Binding a nanobody to an archaeal Rieske protein

The surface the binder covers is a patch of strands and adjoining loops on an archaeal Rieske (2Fe-2S) protein, where hydrophobic and charged side chains mingle. The binder is a 124-residue nanobody.

Target sequence: MTKIFLANYEEIPENGIKKIDFGGRPSIIIKYKGRIFAYIDVCTHLGGPLNLDNDVLRCEWHDSTFDVITGKAKSGPAPKDSKLIRLPVIIEEGKIYYVYEE

Starting nanobody: QVQLQESGGGLVQAGGSLRLSCAASEHSDSLLVVGWFRQAPGKEREFVAAILWINGRTYYADSVKGRFTISRDNAKRTQYLQMSSLKPEDTAVYYCAAGHTFYGPDGSEYYEYWGQGTQVTVSS

The two are predicted to dock like this:
């Protein structure tokens, strides 16, 4: 299985984020209720960066919001059916890895 | 919303075989892991098996290793648990589960979606 190390699990703050660069693409890792989710850090409206605001991801530019678990747009100017680009990840030995389709 | 539906449970004699199926809704494109847990009366839910959708890598509880095989059919968005050499100790309700991130076999609390369960009863 091809995998790429992204971050240590423990360095992501609980109910918080870590911004990373993934192959030249800005990306975000979220720890939400102990669970890890990762997305390309690009709002579906106009590409603005995201932050965690309680139980939603909120774009810093025009306040679009997205479901943390699914990445689906919830409110604001982002298209209603749009969805953040997910990075598939696994956790092994306290490390977060991006995993490739093989 | 992702919905999981199990089928294939039933009554089987010890030493027998049974195949469980779990179908996922069309909204399953972002799932990374699907798996099975089981719960016997008076016991805690325990991990049985999991498969990563993206690459087919499998994981098994020690108690079922060599007897159970998990597999996937991506075209049907369905995963299967083939159970062989069944023992009375395998009697339980079997639950299909799915999640967006895999944390290893012990992480039942990390699966976002669960089926209703299907009863497997192994008679002696």
């Amino acid at each position: 299985m091809t995998k790429i190390f992204l971050a240590n699990y423990e360095e992501i703050p609980e109910n918080g984020i870590k911004k990373i660069d993934f192959g030249g693409r800005p990306s975000i890792i979220i720890k939400y209720k102990g669970r890890i989710f990762a997305y390309i850090d690009v709002c579906t409206h106009l590409g603005g960066p995201l932050n965690l605001d309680n139980d939603v991801l909120r774009c810093e530019w025009h306040d679009s919001t997205f479901d943390v678990i699914t990445g689906k747009a919830k409110s604001g100017p982002a298209p209603k059916d749009s969805k953040l680009i997910r990075l598939p990840v696994i956790i092994e030995e306290g490390k977060i890895y991006y995993v490739y389709e093989e | 919303q992702v919905q999981l539906q199990e089928s294939g449970g039933g009554l089987v004699q010890a030493g027998g075989s049974l195949r469980l199926s779990c179908a996922a809704s069309e909204h399953s494109d972002s799932l990374l892991v699907v798996g099975w847990f089981r719960q016997a009366p008076g016991k805690e839910r325990e991990f049985v098996a999991a498969i990563l959708w993206i690459n087919g890598r499998t994981y098994y509880a020690d108690s079922v290793k060599g007897r159970f095989t998990i597999s996937r059919d991506n075209a049907k968005r369905t995963q299967y648990l083939q159970m062989s050499s069944l023992k009375p100790e395998d009697t339980a309700v079997y639950y299909c589960a799915a999640g967006h991130t895999f944390y290893g076999p012990d992480g039942s609390e990390y699966y976002e979606y669960w089926g209703q369960g299907t009863q497997v009863t192994v008679s002696s």

Nothing here is measured: the structures are computed, and each mutation's effect is inferred from the modelled interface. Numbering runs sequentially along each chain, with no antibody scheme. Residues are the nanobody's unless marked as the target's. Each variant is compared with its parent, the best design so far.

1. Is L32S/F102L predicted to bind better than the parent, worse, or the same? Result: Far worse. In the parent, L32 in CDR1 rests on target V99, while F102 in CDR3 lies against target I90 and pairs its backbone with target I91. The variant cannot be placed reliably. Both mutations shrink hydrophobic side chains, and either could be responsible.

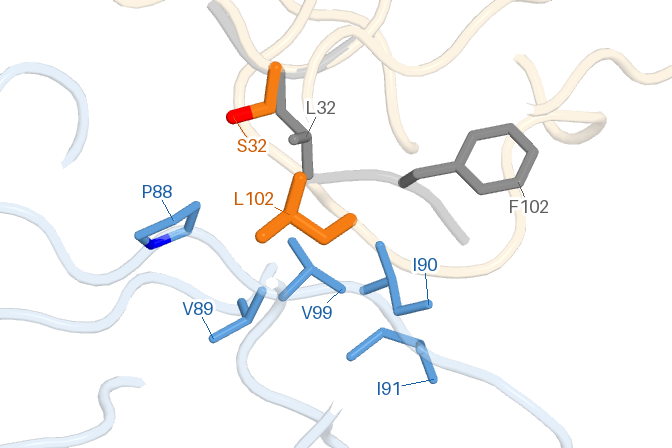
L32S/F102L laid onto the parent's pose near target I90, I91 and V99, with old side chains gray, new ones orange and target residues blue. Here and below, any dashes link polar atoms that lie close in one sampled model; some don't hold up in repeat predictions, and the text doesn't count them.

2. Does H100Y leave predicted binding intact? Result: Yes, and it improves it. This CDR3 histidine touches target F37, I69 and R86. Tyrosine keeps those contacts but gives up a hydrogen bond to target R86, and D29 gains a salt bridge to target K83. The larger ring probably covers this partly hydrophobic patch better. H100Y is carried forward.

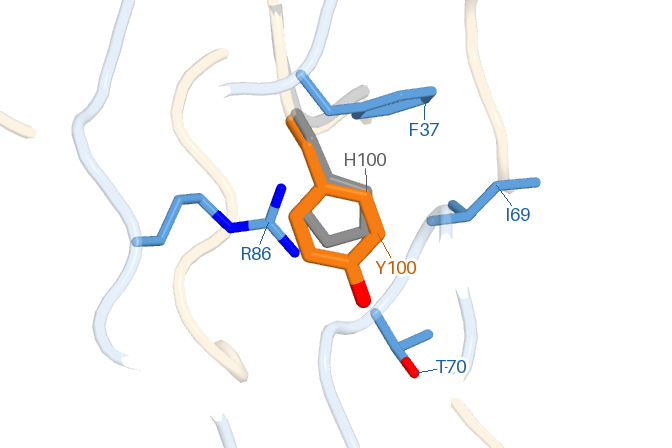
H100Y beside target F37, I69, T70 and R86.

3. How does D29G bind in the model, compared with the parent? Result: Much more weakly. Glycine removes the CDR1 salt bridge to target K83, and no dependable pose emerges. The charge may matter, though glycine could also loosen the loop.

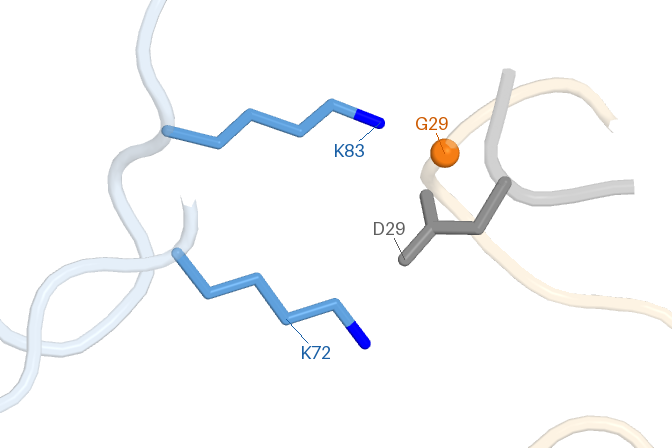
D29G laid onto the parent's pose near target K72 and K83.

4. Could Y100E weaken the interaction? Result: Yes, it is predicted to weaken it greatly. The ring on target F37, I69 and R86 is gone, and the binder's position becomes uncertain. Even with an arginine nearby, a carboxylate seems a poor substitute against hydrophobic side chains.

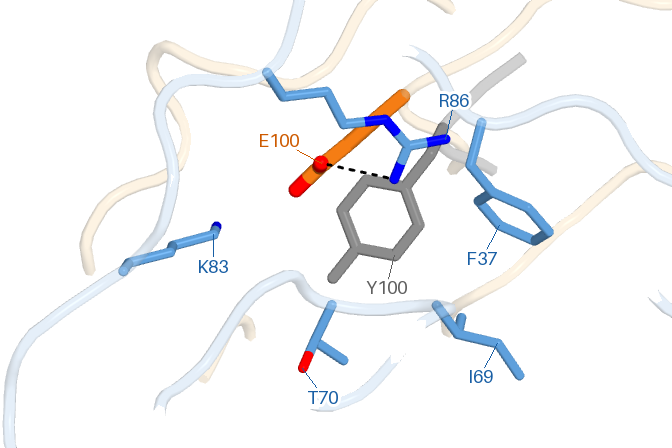
Y100E with target F37, I69, K83 and R86.

5. Is L32S/Y59F expected to be better, worse, or the same? Result: Far worse. S32 no longer holds target V99, and position 59 in CDR2 loses its faint contact with target E92. The salt bridge from D29 to target K83 also goes. Both variants containing L32S fare badly, which suggests the leucine matters, although neither isolates it.

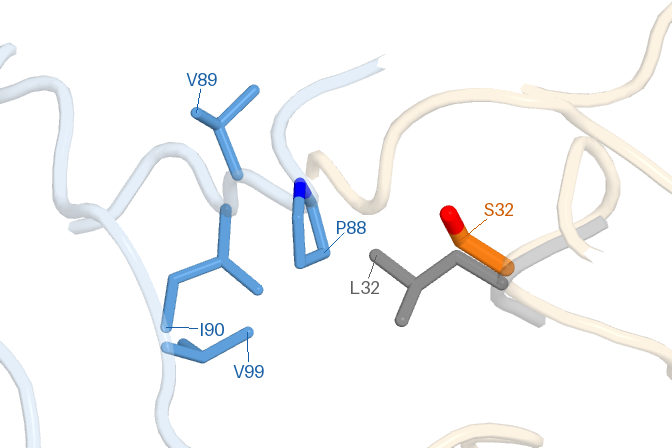
L32S near target P88, V89, I90 and V99.

6. Does modelled binding survive S30D/N55V? Result: Yes, and it improves. S30 in CDR1 merely leans on target R86, whereas D30 forms salt bridges with target K83 and R86. In CDR2, N55 only grazes target Y100, whereas V55 settles against target M1, Y100 and E101. Charge pairing and added packing could each help, and both mutations enter the parent.

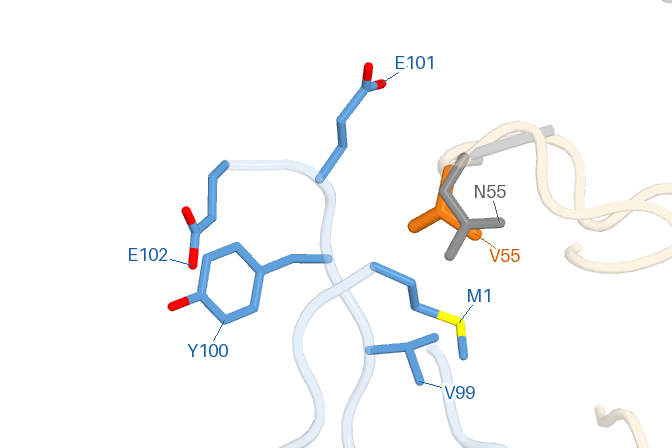
N55V among target M1, V99, Y100 and E101.

7. How does D30Q/R57Y compare with the parent in predicted binding? Result: It binds far more weakly. Glutamine removes the charge facing target K83 and R86, and tyrosine replaces a CDR2 arginine lying on target M1. With no trustworthy pose for the variant, we cannot apportion the loss.

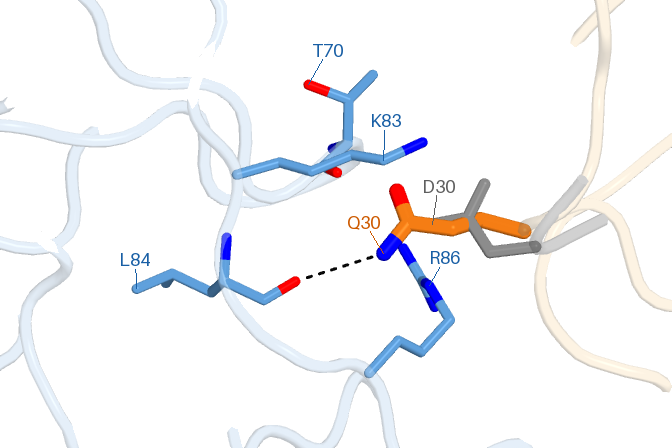
D30Q near target T70, K83 and R86.

8. Might D30N/L52I weaken the interaction? Result: Yes, the model suggests it does. Asparagine is shaped like aspartate but neutral, and the salt bridges to target K83 and R86 fade to glancing contact. I52 in CDR2 brushes target M1 and I90 just as leucine does. Lost charge is the likelier cause, though L52I may contribute.

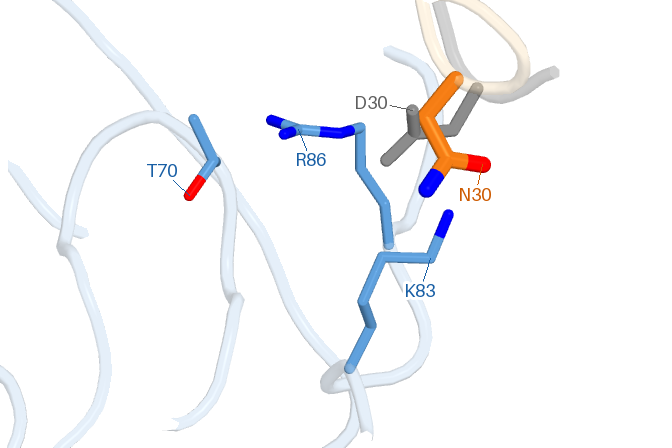
D30N beside target T70, K83 and R86.

9. Does Y100E/Y103G come out better, worse, or the same in the prediction? Result: Far worse. Y100 now covers target T70 as well as F37, I69 and R86. Y103 in CDR3 touches target R35 and I91 and hydrogen-bonds to the backbone of target I36. Without these rings, the model finds no convincing pose. Y100E alone was very damaging earlier, so this says little about position 103.

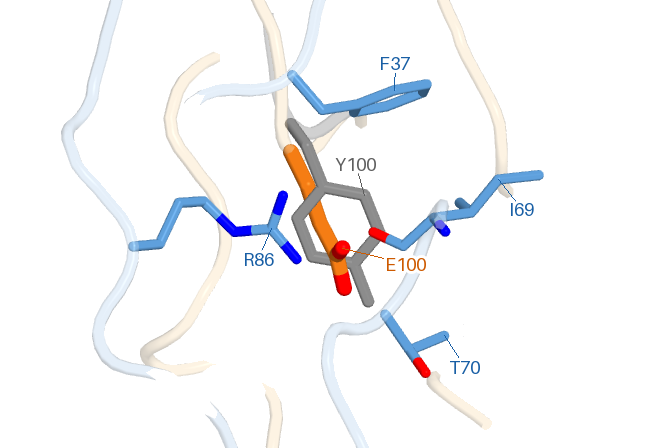
Y100E laid onto the parent's pose by target F37, I69, T70 and R86.

10. Does Y100S preserve predicted binding? Result: No, it impairs it severely. Serine hydrogen-bonds to target R86 but no longer reaches target F37, I69 or T70, and D30 loses its salt bridge to target R86. A hydrogen bond apparently cannot make up for the ring.

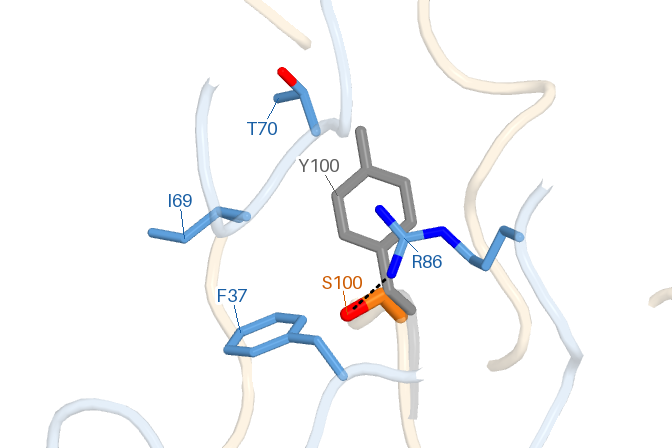
Y100S facing target F37, I69, T70 and R86.

11. How is W53R/R57N expected to bind relative to the parent? Result: More tightly. Neither residue at CDR2 position 53 makes lasting contact with the target, and N57 lies on target M1 as arginine does. Y110 in CDR3 regains contact with target R35, but the contacts do little to explain the gain. Both mutations are kept.

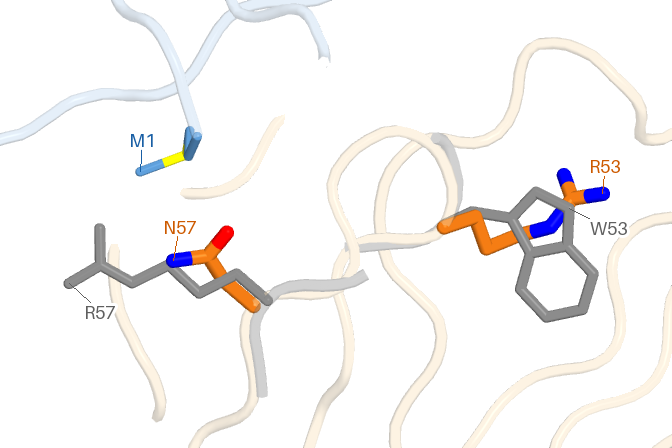
W53R/R57N near target M1.

12. Could L52V weaken the interaction? Result: Yes, it is expected to. L52 only skims target M1 and I90, and the shorter valine loses even that. V55 comes away from target V99, Y100 and E101, while I54 picks up target Y100 and E101. The leucine may help position CDR2.

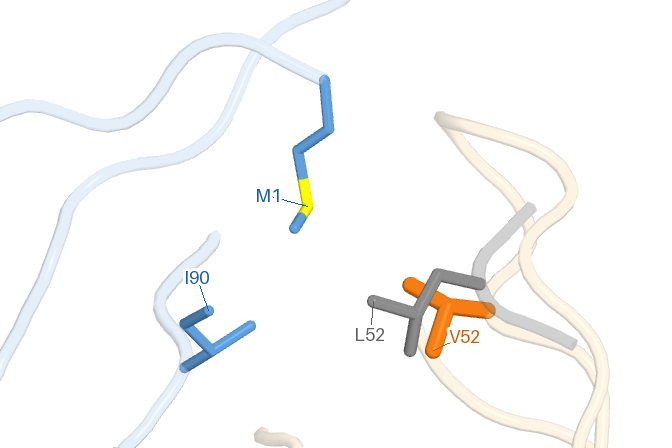
L52V near target M1 and I90.

13. Is F102L/Y113S modelled as better, worse, or the same? Result: Far worse. L102 retains the contact with target I90 and the backbone hydrogen bonds to target V89 and I91. S113 in CDR3 loses tyrosine's light touch on target T70. Elsewhere V55, Y100 and T101 each lose some packing, so the interface may loosen broadly, but neither mutation can be singled out.

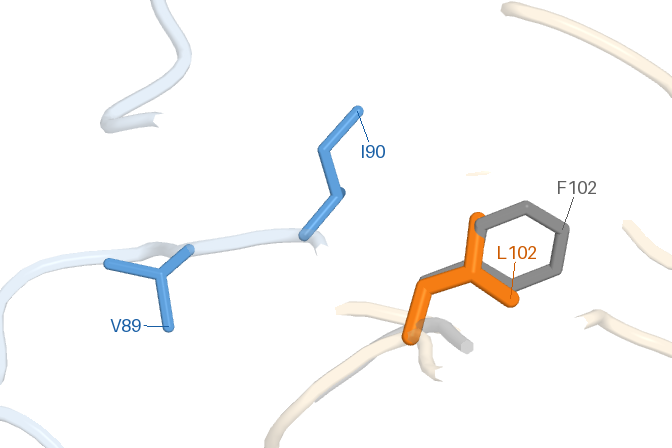
F102L against target V89 and I90.

14. Does I54L/Y103D leave computed binding intact? Result: No, it impairs it. L54 in CDR2 sits on target P88 as isoleucine does. D103 still touches target I91 but loses target R35 and the hydrogen bond to target I36, and F102 loses its backbone bond to target V89. A charge beside the hydrophobic target I91 may be unfavorable.

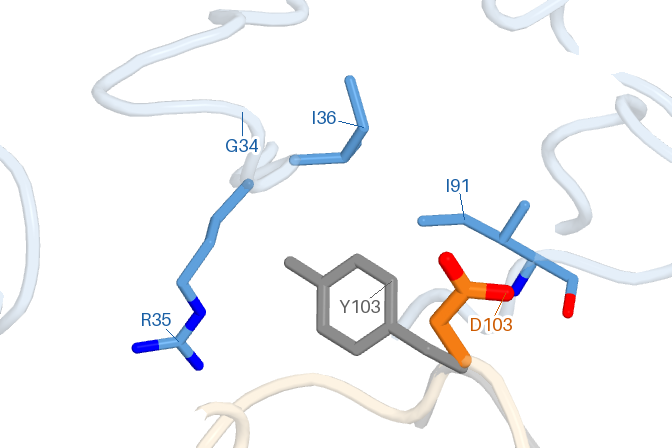
Y103D near target R35, I36 and I91.

15. How does F102L/Y110R bind in the model, next to the parent? Result: Far more weakly. R110 stays on target R35 and adds hydrogen bonds to target Y9 and the backbone of target G34. L102 keeps target I90 and I91 but loses the backbone bond to target V89. Repulsion between the arginines, the missing phenyl ring, or both may outweigh the new bonds.

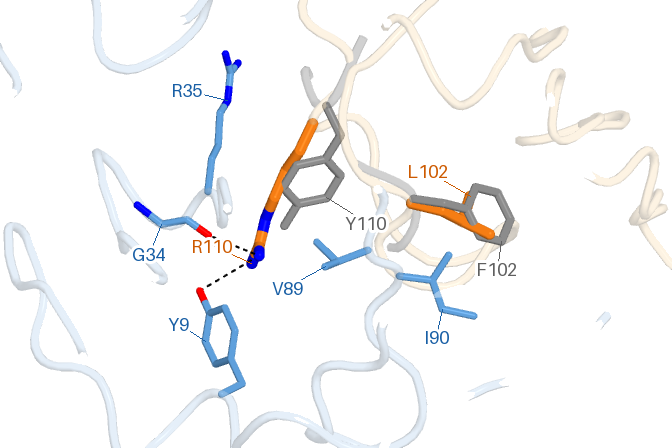
F102L/Y110R with target Y9, G34, R35, V89 and I90.

16. Could Y59S/T101I weaken the interaction? Result: Yes, and the predicted loss is large. T101 in CDR3 hydrogen-bonds to the backbone of target I36 while touching target V89 and I91. Isoleucine packs against these residues but has no hydroxyl to make the bond, and Y100 loses target F37. S59 gives up only a faint contact with target M1, so T101I is the stronger suspect, though not tested alone.

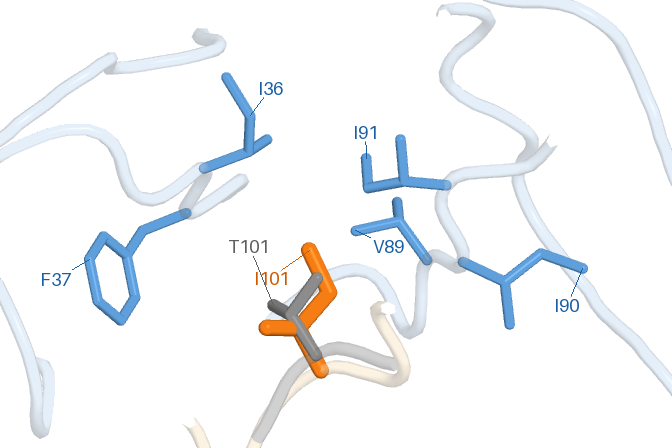
T101I among target I36, F37, V89 and I91.

17. Is I54L/Y103N predicted to be better, worse, or the same? Result: About the same, so the parent stays. L54 again rests on target P88, and N103 keeps only target I91. Y110 appears to compensate, reaching target I91 and hydrogen-bonding to the backbone of target G34 and I36. This variant differs from variant 14 only at position 103, so a neutral amide suits that spot better than a carboxylate.

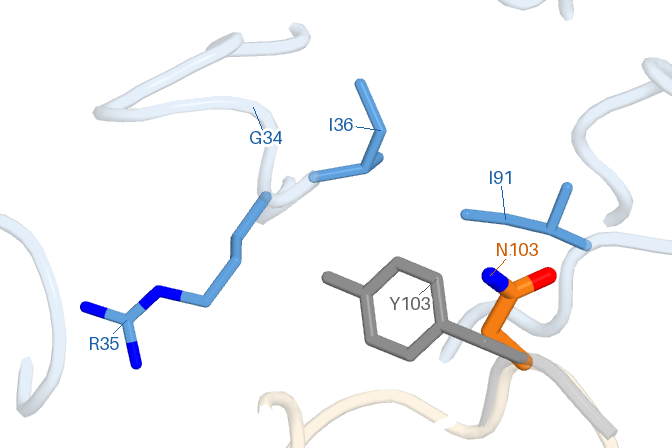
Y103N near target G34, R35, I36 and I91.

18. Does predicted binding hold up with L52V/Y110V? Result: No, it falls sharply. V52 again loses contact, V55 leaves target Y100 and E101, and N57 leaves target M1. V110 still touches target R35. The loss exceeds that of L52V alone, which suggests that tyrosine's broad ring serves this arginine better than a small aliphatic side chain.

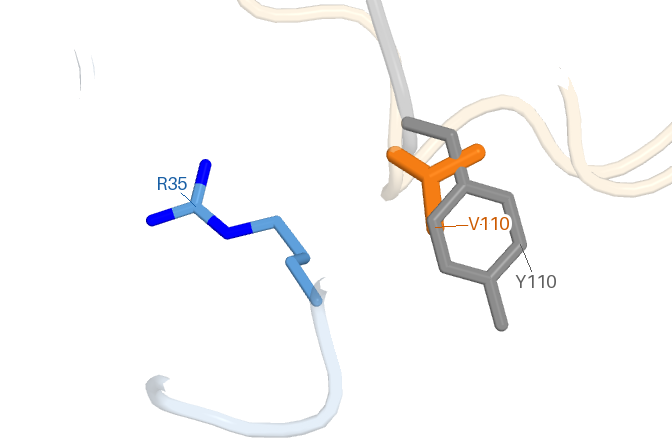
Y110V beside target R35.

19. How does Y100D bind in the prediction, compared with the parent? Result: Much more weakly. Aspartate forms a salt bridge with target R35 and keeps target F37, but abandons target I69, T70 and R86. D30 loses target R86, and T101 loses its hydrogen bond to target I36. The new ion pair seems to come at the expense of the surrounding contacts.

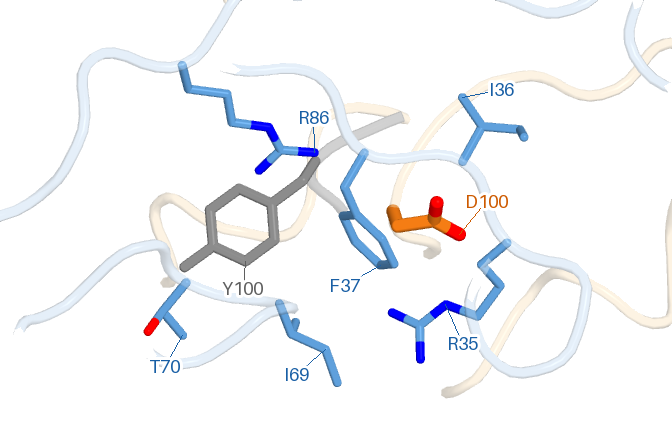
Y100D with target R35, F37, I69 and R86.

The best design overall is variant 11, carrying S30D/W53R/N55V/R57N/H100Y. It is predicted to bind far better than the starting nanobody, with a confidently modelled interface.

Final nanobody: QVQLQESGGGLVQAGGSLRLSCAASEHSDDLLVVGWFRQAPGKEREFVAAILRIVGNTYYADSVKGRFTISRDNAKRTQYLQMSSLKPEDTAVYYCAAGYTFYGPDGSEYYEYWGQGTQVTVSS

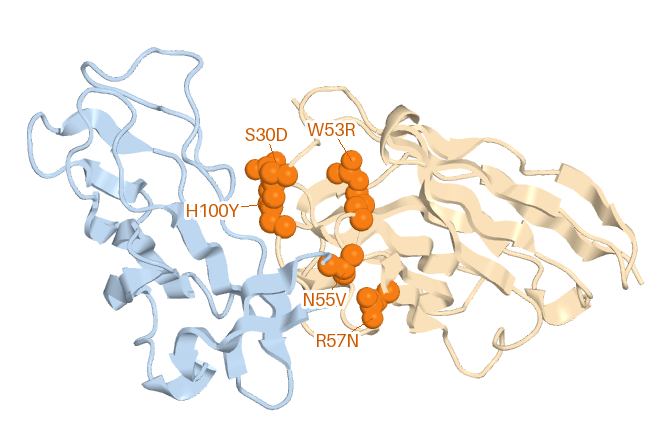
The final complex, with the target pale blue, the binder pale orange and side chains that differ from the start as orange spheres.

So what does this target want? The predictions most clearly favor a large aromatic side chain at binder position 100, spanning target F37, I69, T70 and R86. They also favor acidic CDR1 residues facing target K83 and R86: aspartate at 29 and, on evidence from paired mutations, at 30.

Along the target's strands, they favor threonine at 101 to bond with the backbone of target I36, phenylalanine at 102 on target I90, and tyrosine at 110 on target R35. Hydrophobic L32 and V55 cover the area around target V99, with L52 apparently supporting CDR2. Apart from L52, these preferences come from combined mutations and are less certain. Position 103 tolerates asparagine when paired with leucine at 54.

The predictions argue against small or acidic residues at 100, glycine at 29, valine at 52 or 110, and aspartate at 103. They also warn against trading an aromatic ring's packing for a new hydrogen bond or salt bridge.